Engineer: A tryptophan stands out on the helical face of our target, a WXG100 family type VII secretion target from Nocardia terpenica. The target sequence is: MSDDTSPPDIGGSEAGSRFRTVRLELFEVDGAGREVMTVATAVRKQLVQAETMVSALVAEWREPAAADFESEWDAIYRHGLACVQGLHTLGELLRSVAGAFDEADAEAAAALRGTSRRTPDPDLSENPQ

The starting minibinder, 63 residues long, is: MSFKFKFDSSGDPKSQLKNAFKELGENLVDAINKSDFSEEEKKAITEKFEKGIEKLLKMIDAA

Folding the sequences together gives this model.
């Protein structure tokens, strides 16, 4: 059918090479998810630290301008926390997608072995039947 | 305890807060750019934070 899903490989090489490429992409997606979550966690800590500093400053500022400053910071703080939450959710999604693809590949491979094999792949058909 | 700690007895809390805001802005932009948000979302989010941080820095300078 249509296997021109993308430029799978340069070598027309063995199915082993194509399989390794897919695994590398899934590994990279999982790694990107972890990296995003790590950075989001660090930014969240920075937001909280800045909030602490703002609270201390406003408590000593005692001028009407302090309320305006706190109001502006609160808007940024809330938006920052929302962005961090979105980044964390995105990272979880990336990791979940990578894991779901890995499970789906395993189940699809098992199903193919149970009913039929990869038709045009004489090498990968380790199942004699 | 650590809360009221430090305004860094060096006596420059405005400068420290400005630095914290600048680092926050840079790290947030870096985090957004590493994400899988669309380029349009990355631009909109980073512009909003950059403008907000700039406004805060100006308010700290007491206009």
């Amino acid at each position: 059918m249509s296997d021109d899903t993308s430029p799978p490989d340069i070598g027309g090489s063995e199915a082993g090479s194509r399989f390794r490429t897919v695994r590398l992409e899934l590994f990279e997606v999982d790694g990107a998810g972890r990296e995003v979550m790590t950075v989001a966690t660090a930014v969240r800590k920075q937001l909280v630290q800045a909030e602490t500093m703002v609270s201390a400053l406003v408590a000593e500022w005692r001028e009407p301008a302090a309320a305006d400053f706190e109001s502006e910071w609160d808007a940024i703080y809330r938006h920052g926390l929302a962005c961090v939450q979105g980044l964390h959710t995105l990272g979880e999604l990336l990791r979940s997608v990578a894991g779901a693809f890995d499970e789906a590949d395993a189940e699809a491979a098992a199903a193919l072995r149970g009913t039929s094999r990869r038709t045009p792949d004489p090498d990968l058909s380790e199942n004699p039947q | 305890m650590s809360f009221k700690f430090k305004f860094d007895s060096s006596g420059d809390p405005k400068s420290q807060l400005k630095n914290a805001f600048k680092e926050l802005g840079e790290n947030l932009v870096d985090a957004i750019n590493k994400s899988d948000f669309s380029e349009e979302e990355k631009k909109a989010i980073t512009e909003k934070f950059e403008k907000g941080i700039e406004k805060l820095l100006k308010m700290i300078d007491a206009a």

Analyst: Every structure and binding effect here is computed, not measured. The starting design has no reliable pose on the target.

Engineer: The first step is L28V, in the binder's first helix, where the leucine's contacts are unknown. Would you expect it to destabilise the complex?

Analyst: Yes, the complex is likely destabilised. The pose remains uncertain, so contacts cannot say why.

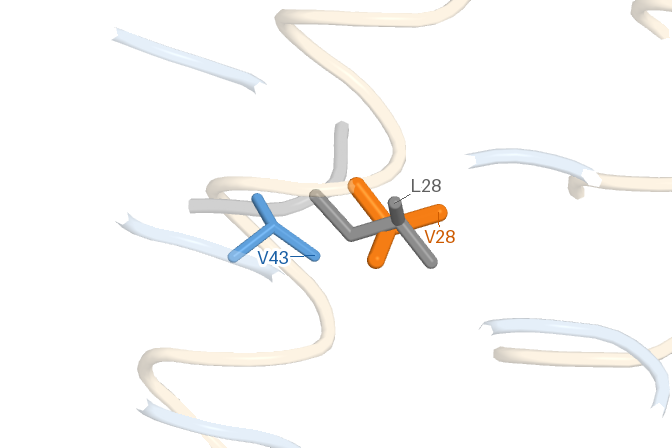
Binder mutation L28V near target V43, with the old side chain gray, the new one orange and target residues blue. These views use one predicted model apiece and draw its polar contacts as dashes; the text follows the consensus of the predictions, so the two can differ.

Engineer: L56Y is in the second helix, also without known contacts. Should I prioritize it?

Analyst: No, predicted binding falls. There is still no dependable pose to explain it.

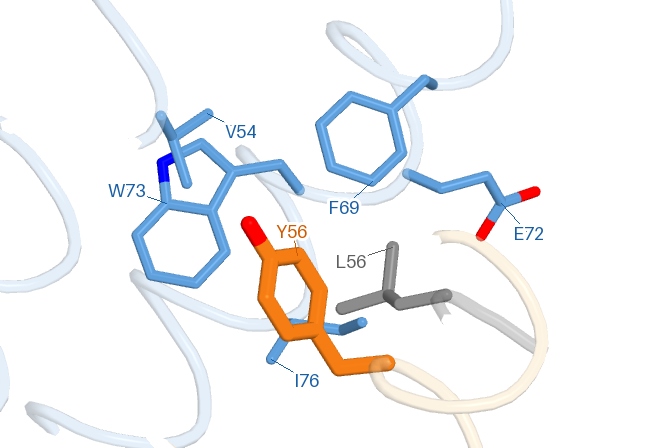
L56Y near target V54, F69, E72, W73 and I76.

Engineer: Q16K/N27S changes two first-helix residues whose partners are unknown. Would binding stay the same?

Analyst: No, it is predicted to increase, making this the best design so far. A pose emerges in which K16 grazes target M53 and S27 hydrogen-bonds to target Q46. That bond may help position the helix, but neither mutation can take the credit alone.

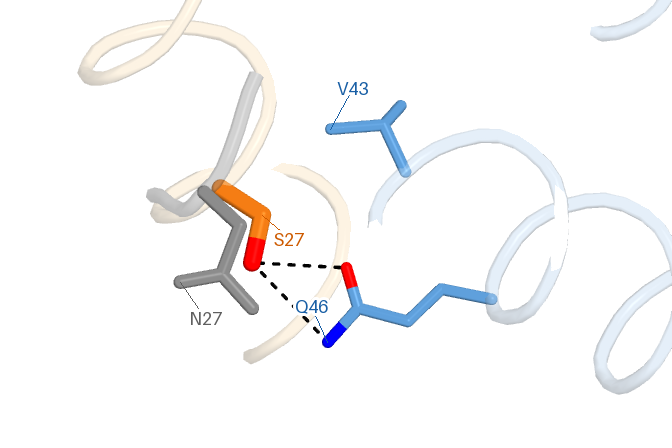
N27S near target V43 and Q46.

Engineer: Next is F21V/G52I. Binder F21 rests against target V54, F69 and W73, while G52 just brushes I76. Does affinity rise or fall?

Analyst: Predicted affinity falls sharply, and the pose becomes unreliable. Valine may leave a hollow, or isoleucine may crowd the space glycine leaves between helices.

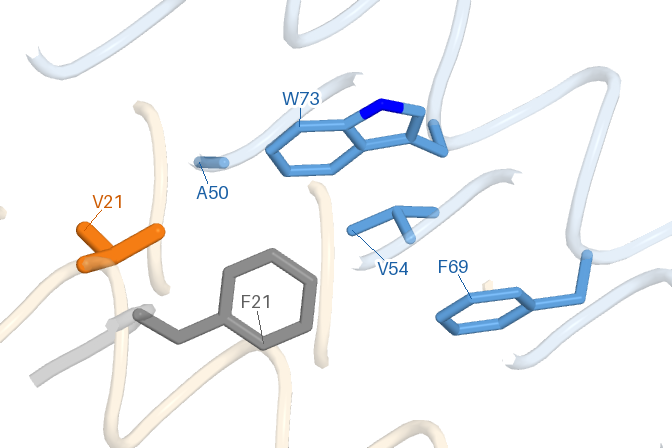
F21V near target A50, V54, F69 and W73.

Engineer: Characterise E47D, at a second-helix position with no lasting target contact.

Analyst: Unfavourable: modelled binding suffers. D47 makes no lasting contact either, and binder I32 gains one with target L87, so contacts don't explain the loss. Aspartate's weaker preference for helices might.

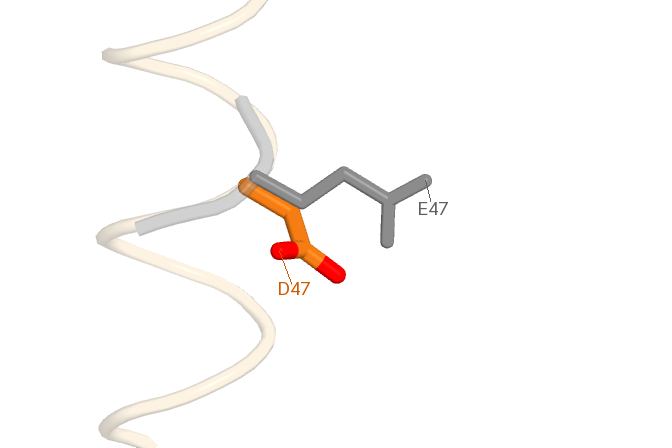
E47D, with no target residue close enough to draw.

Engineer: In F21L/M59W, F21 touches target V54, F69 and W73, and M59 touches D68 and F69. Would the pair destabilise the complex?

Analyst: Yes, the prediction is much worse, with no trustworthy pose. A rigid tryptophan may not fit where flexible methionine does, though this step alone cannot separate the mutations.

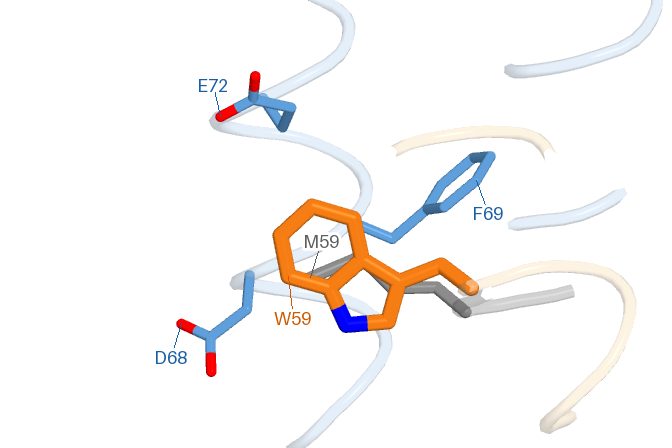
M59W near target D68, F69 and E72.

Engineer: Should I prioritize A20F? The binder's alanine sits against target M53.

Analyst: No, expected binding drops steeply and the pose is lost. The ring may be hard to accommodate in this particular version of the binder.

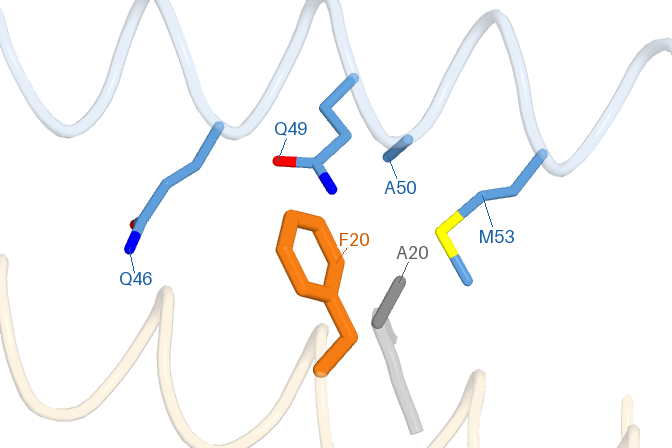
A20F near target Q46, Q49, A50 and M53.

Engineer: With L24Y/K55Y, would binding stay the same? Binder L24 nestles against target Q46, L47 and W73, and K55 lies along E72, forming a salt bridge.

Analyst: No, it is predicted to decrease greatly, leaving no clear pose. Tyrosine may be too large and polar at 24, and it cannot supply the positive charge at 55. Either could be responsible.

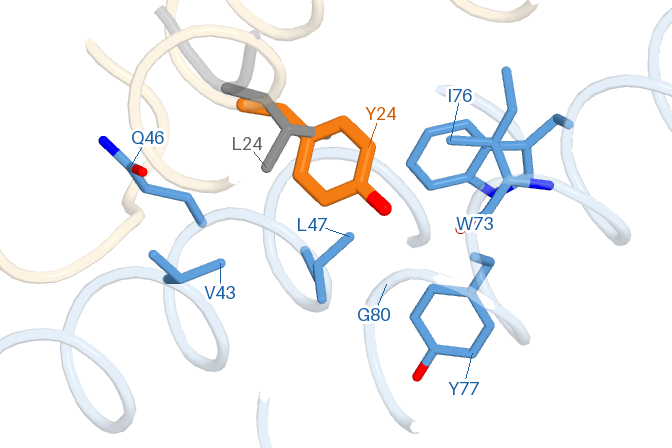
L24Y, laid onto the earlier design's pose, near target V43, Q46, L47, W73, I76, Y77 and G80.

Engineer: Does F21L alone gain or lose affinity? The phenylalanine still contacts target V54, F69 and W73.

Analyst: It gains a great deal of predicted affinity and becomes the best design so far. L21 keeps only W73, while binder L17 picks up target L57 and binder L56 lets go of I76. A smaller, more flexible hydrophobe probably lets the helices settle better. This also points to M59W as the trouble in the earlier pair.

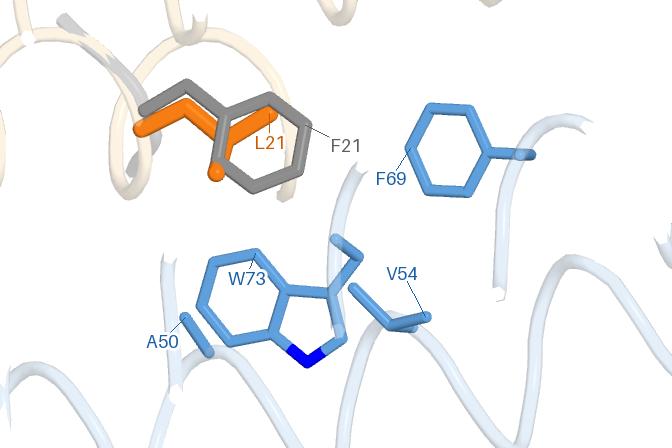
F21L near target A50, V54, F69 and W73.

Engineer: Characterise K16A, where the lysine only skims target M53.

Analyst: Neutral: computed binding is about the same, and K16 stays. Alanine skims M53 too, suggesting that the long, charged side chain adds little here.

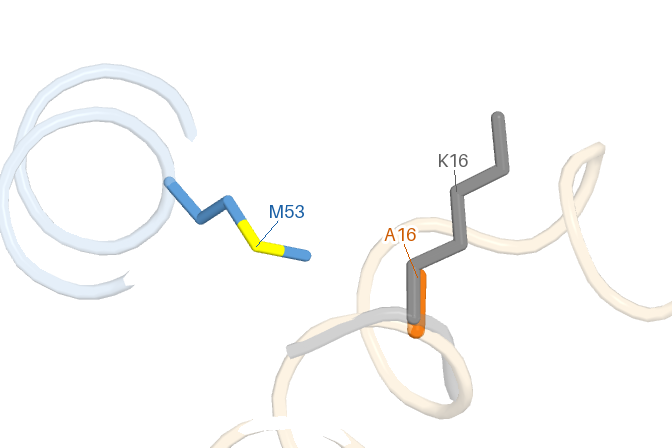
K16A near target M53.

Engineer: Would P13S destabilise the complex? This first-helix proline lightly touches target L57.

Analyst: Yes, it is likely destabilised. Serine has no steady contact, although binder L56 regains target I76. Proline may help by stiffening the start of the helix and offering L57 a nonpolar edge.

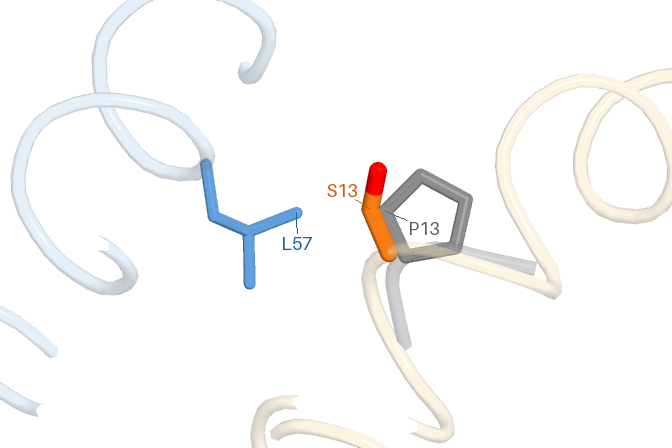
P13S near target L57.

Engineer: Should I prioritize L24V/L28E? Binder L24 meets target Q46, L47 and W73, and L28 leans on V43.

Analyst: No, predicted binding falls heavily, and no convincing pose remains. Shortening one leucine and charging the other probably spoils a hydrophobic patch, but their shares are unknown.

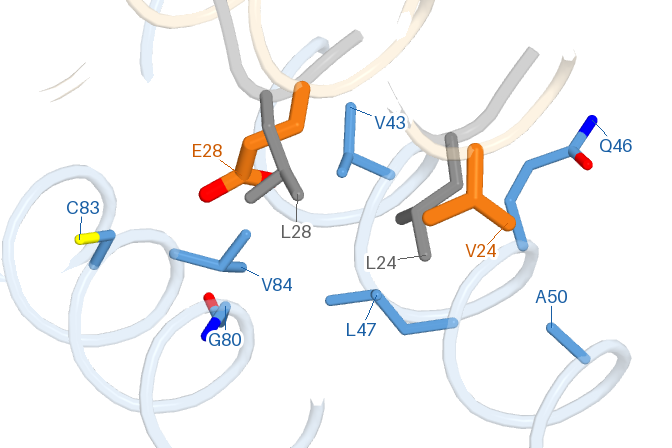
L24V/L28E near target V43, Q46, L47, A50, G80, C83 and V84.

Engineer: Would F49E/L56I leave binding the same? Binder F49 covers target I76, H79, G80 and C83, and L56 touches F69, E72 and W73.

Analyst: No, it is expected to decrease. E49 holds no steady contact, and binder L17 loses target F69. I56 keeps the leucine's partners and adds I76, so losing the ring is the likelier cause, though that is not isolated.

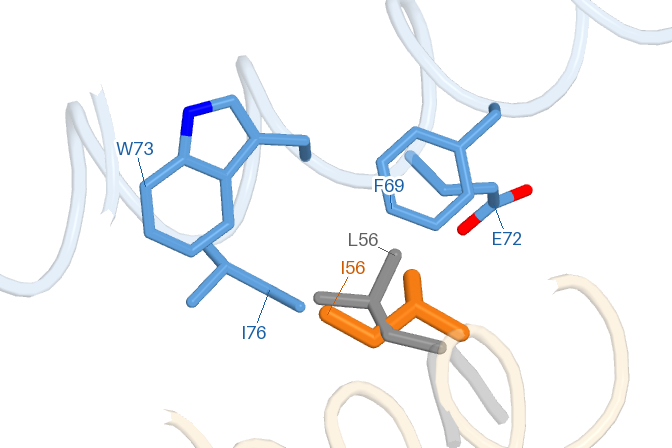
L56I near target F69, E72, W73 and I76.

Engineer: Does I45E gain or lose affinity? That second-helix isoleucine has no persistent target contact.

Analyst: It gains predicted affinity and is now the best design so far. E45 hydrogen-bonds to target H79. An idle hydrophobe gives way to a carboxylate that can accept a bond from histidine, which plausibly explains the gain.

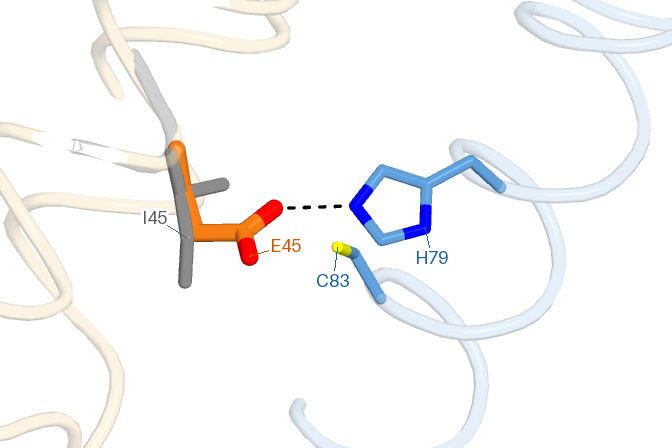
I45E near target H79 and C83.

Engineer: Characterise M59F. The methionine lies against target D68, F69 and E72.

Analyst: Unfavourable: modelled binding suffers. F59 keeps D68 and F69 but loses E72. As with tryptophan, a stiff ring seems to follow this surface less well than a flexible chain.

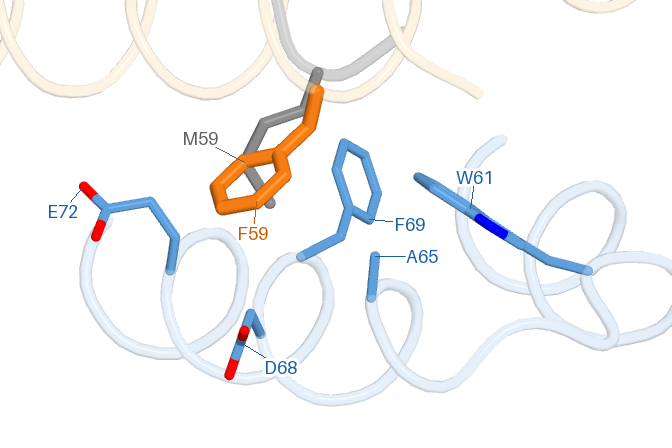
M59F near target W61, A65, D68, F69 and E72.

Engineer: Would A20F destabilise the complex now that the binder carries L21 and E45? A20 still touches target M53.

Analyst: No, stability likely stays about the same, and A20 is kept. F20 spreads over target Q46, Q49, A50 and M53 without a predicted benefit. Its earlier cost apparently depends on the surrounding sequence, perhaps on having F21 next door.

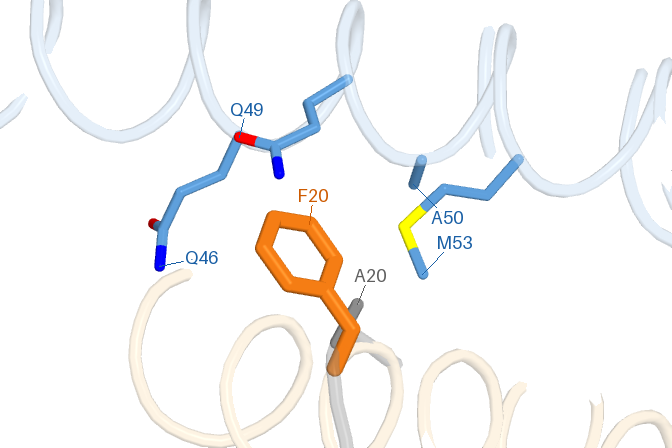
A20F near target Q46, Q49, A50 and M53.

Engineer: Should I prioritize F49K? The binder's ring sits on target I76, H79, G80 and C83.

Analyst: No, computed binding falls. K49 touches and hydrogen-bonds to H79 alone. Binder E45 loses its own bond to H79, L28 loses target V43, and D36 loses target L90. Like glutamate, lysine seems a poor substitute for a broad nonpolar face over this patch.

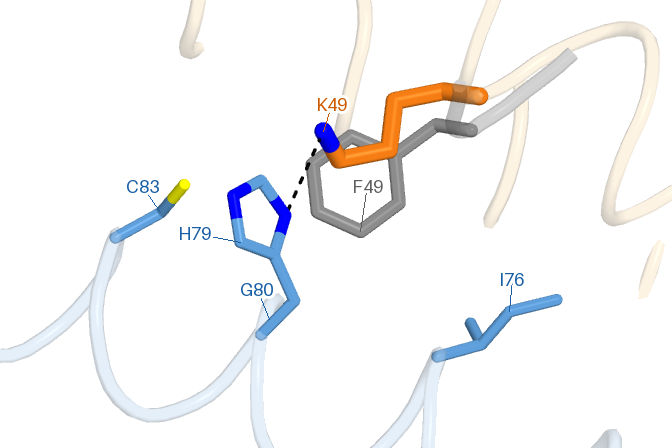
F49K near target I76, H79, G80 and C83.

Engineer: With L21F/L24F, would binding stay the same? Binder L21 touches target W73, and L24 touches Q46, L47 and W73.

Analyst: No, a large decrease is predicted. F21 again reaches V54, F69 and W73, while F24 meets V43 and L47 but gives up Q46 and W73. Restoring F21 undoes an earlier gain, so F24's share is unclear. Two rings may crowd the target's tryptophan.

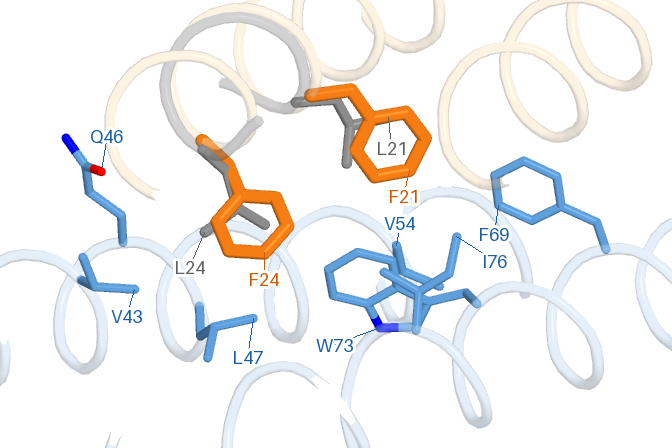
L21F/L24F near target V43, Q46, L47, V54, F69, W73 and I76.

Engineer: Which design comes out best overall?

Analyst: The one carrying Q16K/F21L/N27S/I45E. It has a confidently modelled interface and far better predicted binding than the start. Its sequence is: MSFKFKFDSSGDPKSKLKNALKELGESLVDAINKSDFSEEEKKAETEKFEKGIEKLLKMIDAA

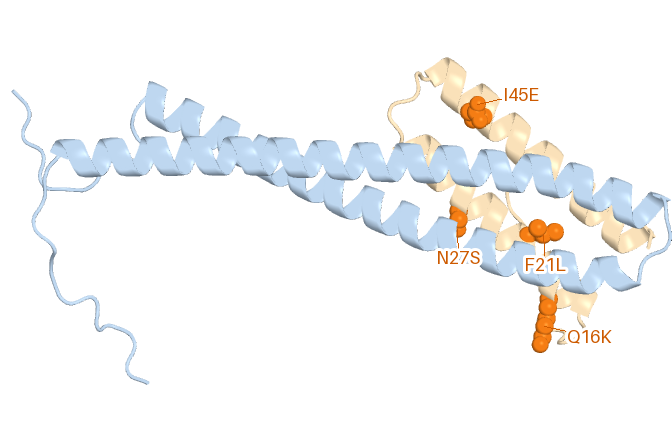
The whole final complex, with the target pale blue, the binder pale orange and side chains that differ from the start as orange spheres.

Engineer: What does this target want from a binder?

Analyst: The predictions favor two helices presenting a close-fitting hydrophobic face. Binder leucines 21, 24 and 56 surround target W73, L17 covers M53, V54, L57 and F69, and L28 meets V43. The evidence for leucine is clearest at 21, since 24 changes only in pairs. They also favor phenylalanine at 49 over target I76, H79, G80 and C83, flexible methionine at 59, and proline at 13.

Polar partners flank that core: binder E45 with target H79, S27 with Q46, and K55 with E72. Of those, only E45's benefit is isolated. Position 16 accepts lysine or alanine.

The predictions argue against rings at 21 and 59, charge at 49, and aspartate at 47, and more tentatively against replacing leucine at 24, 28 or 56. A ring at 20 is tolerated at best. On this surface, fit appears to matter more than touching extra residues.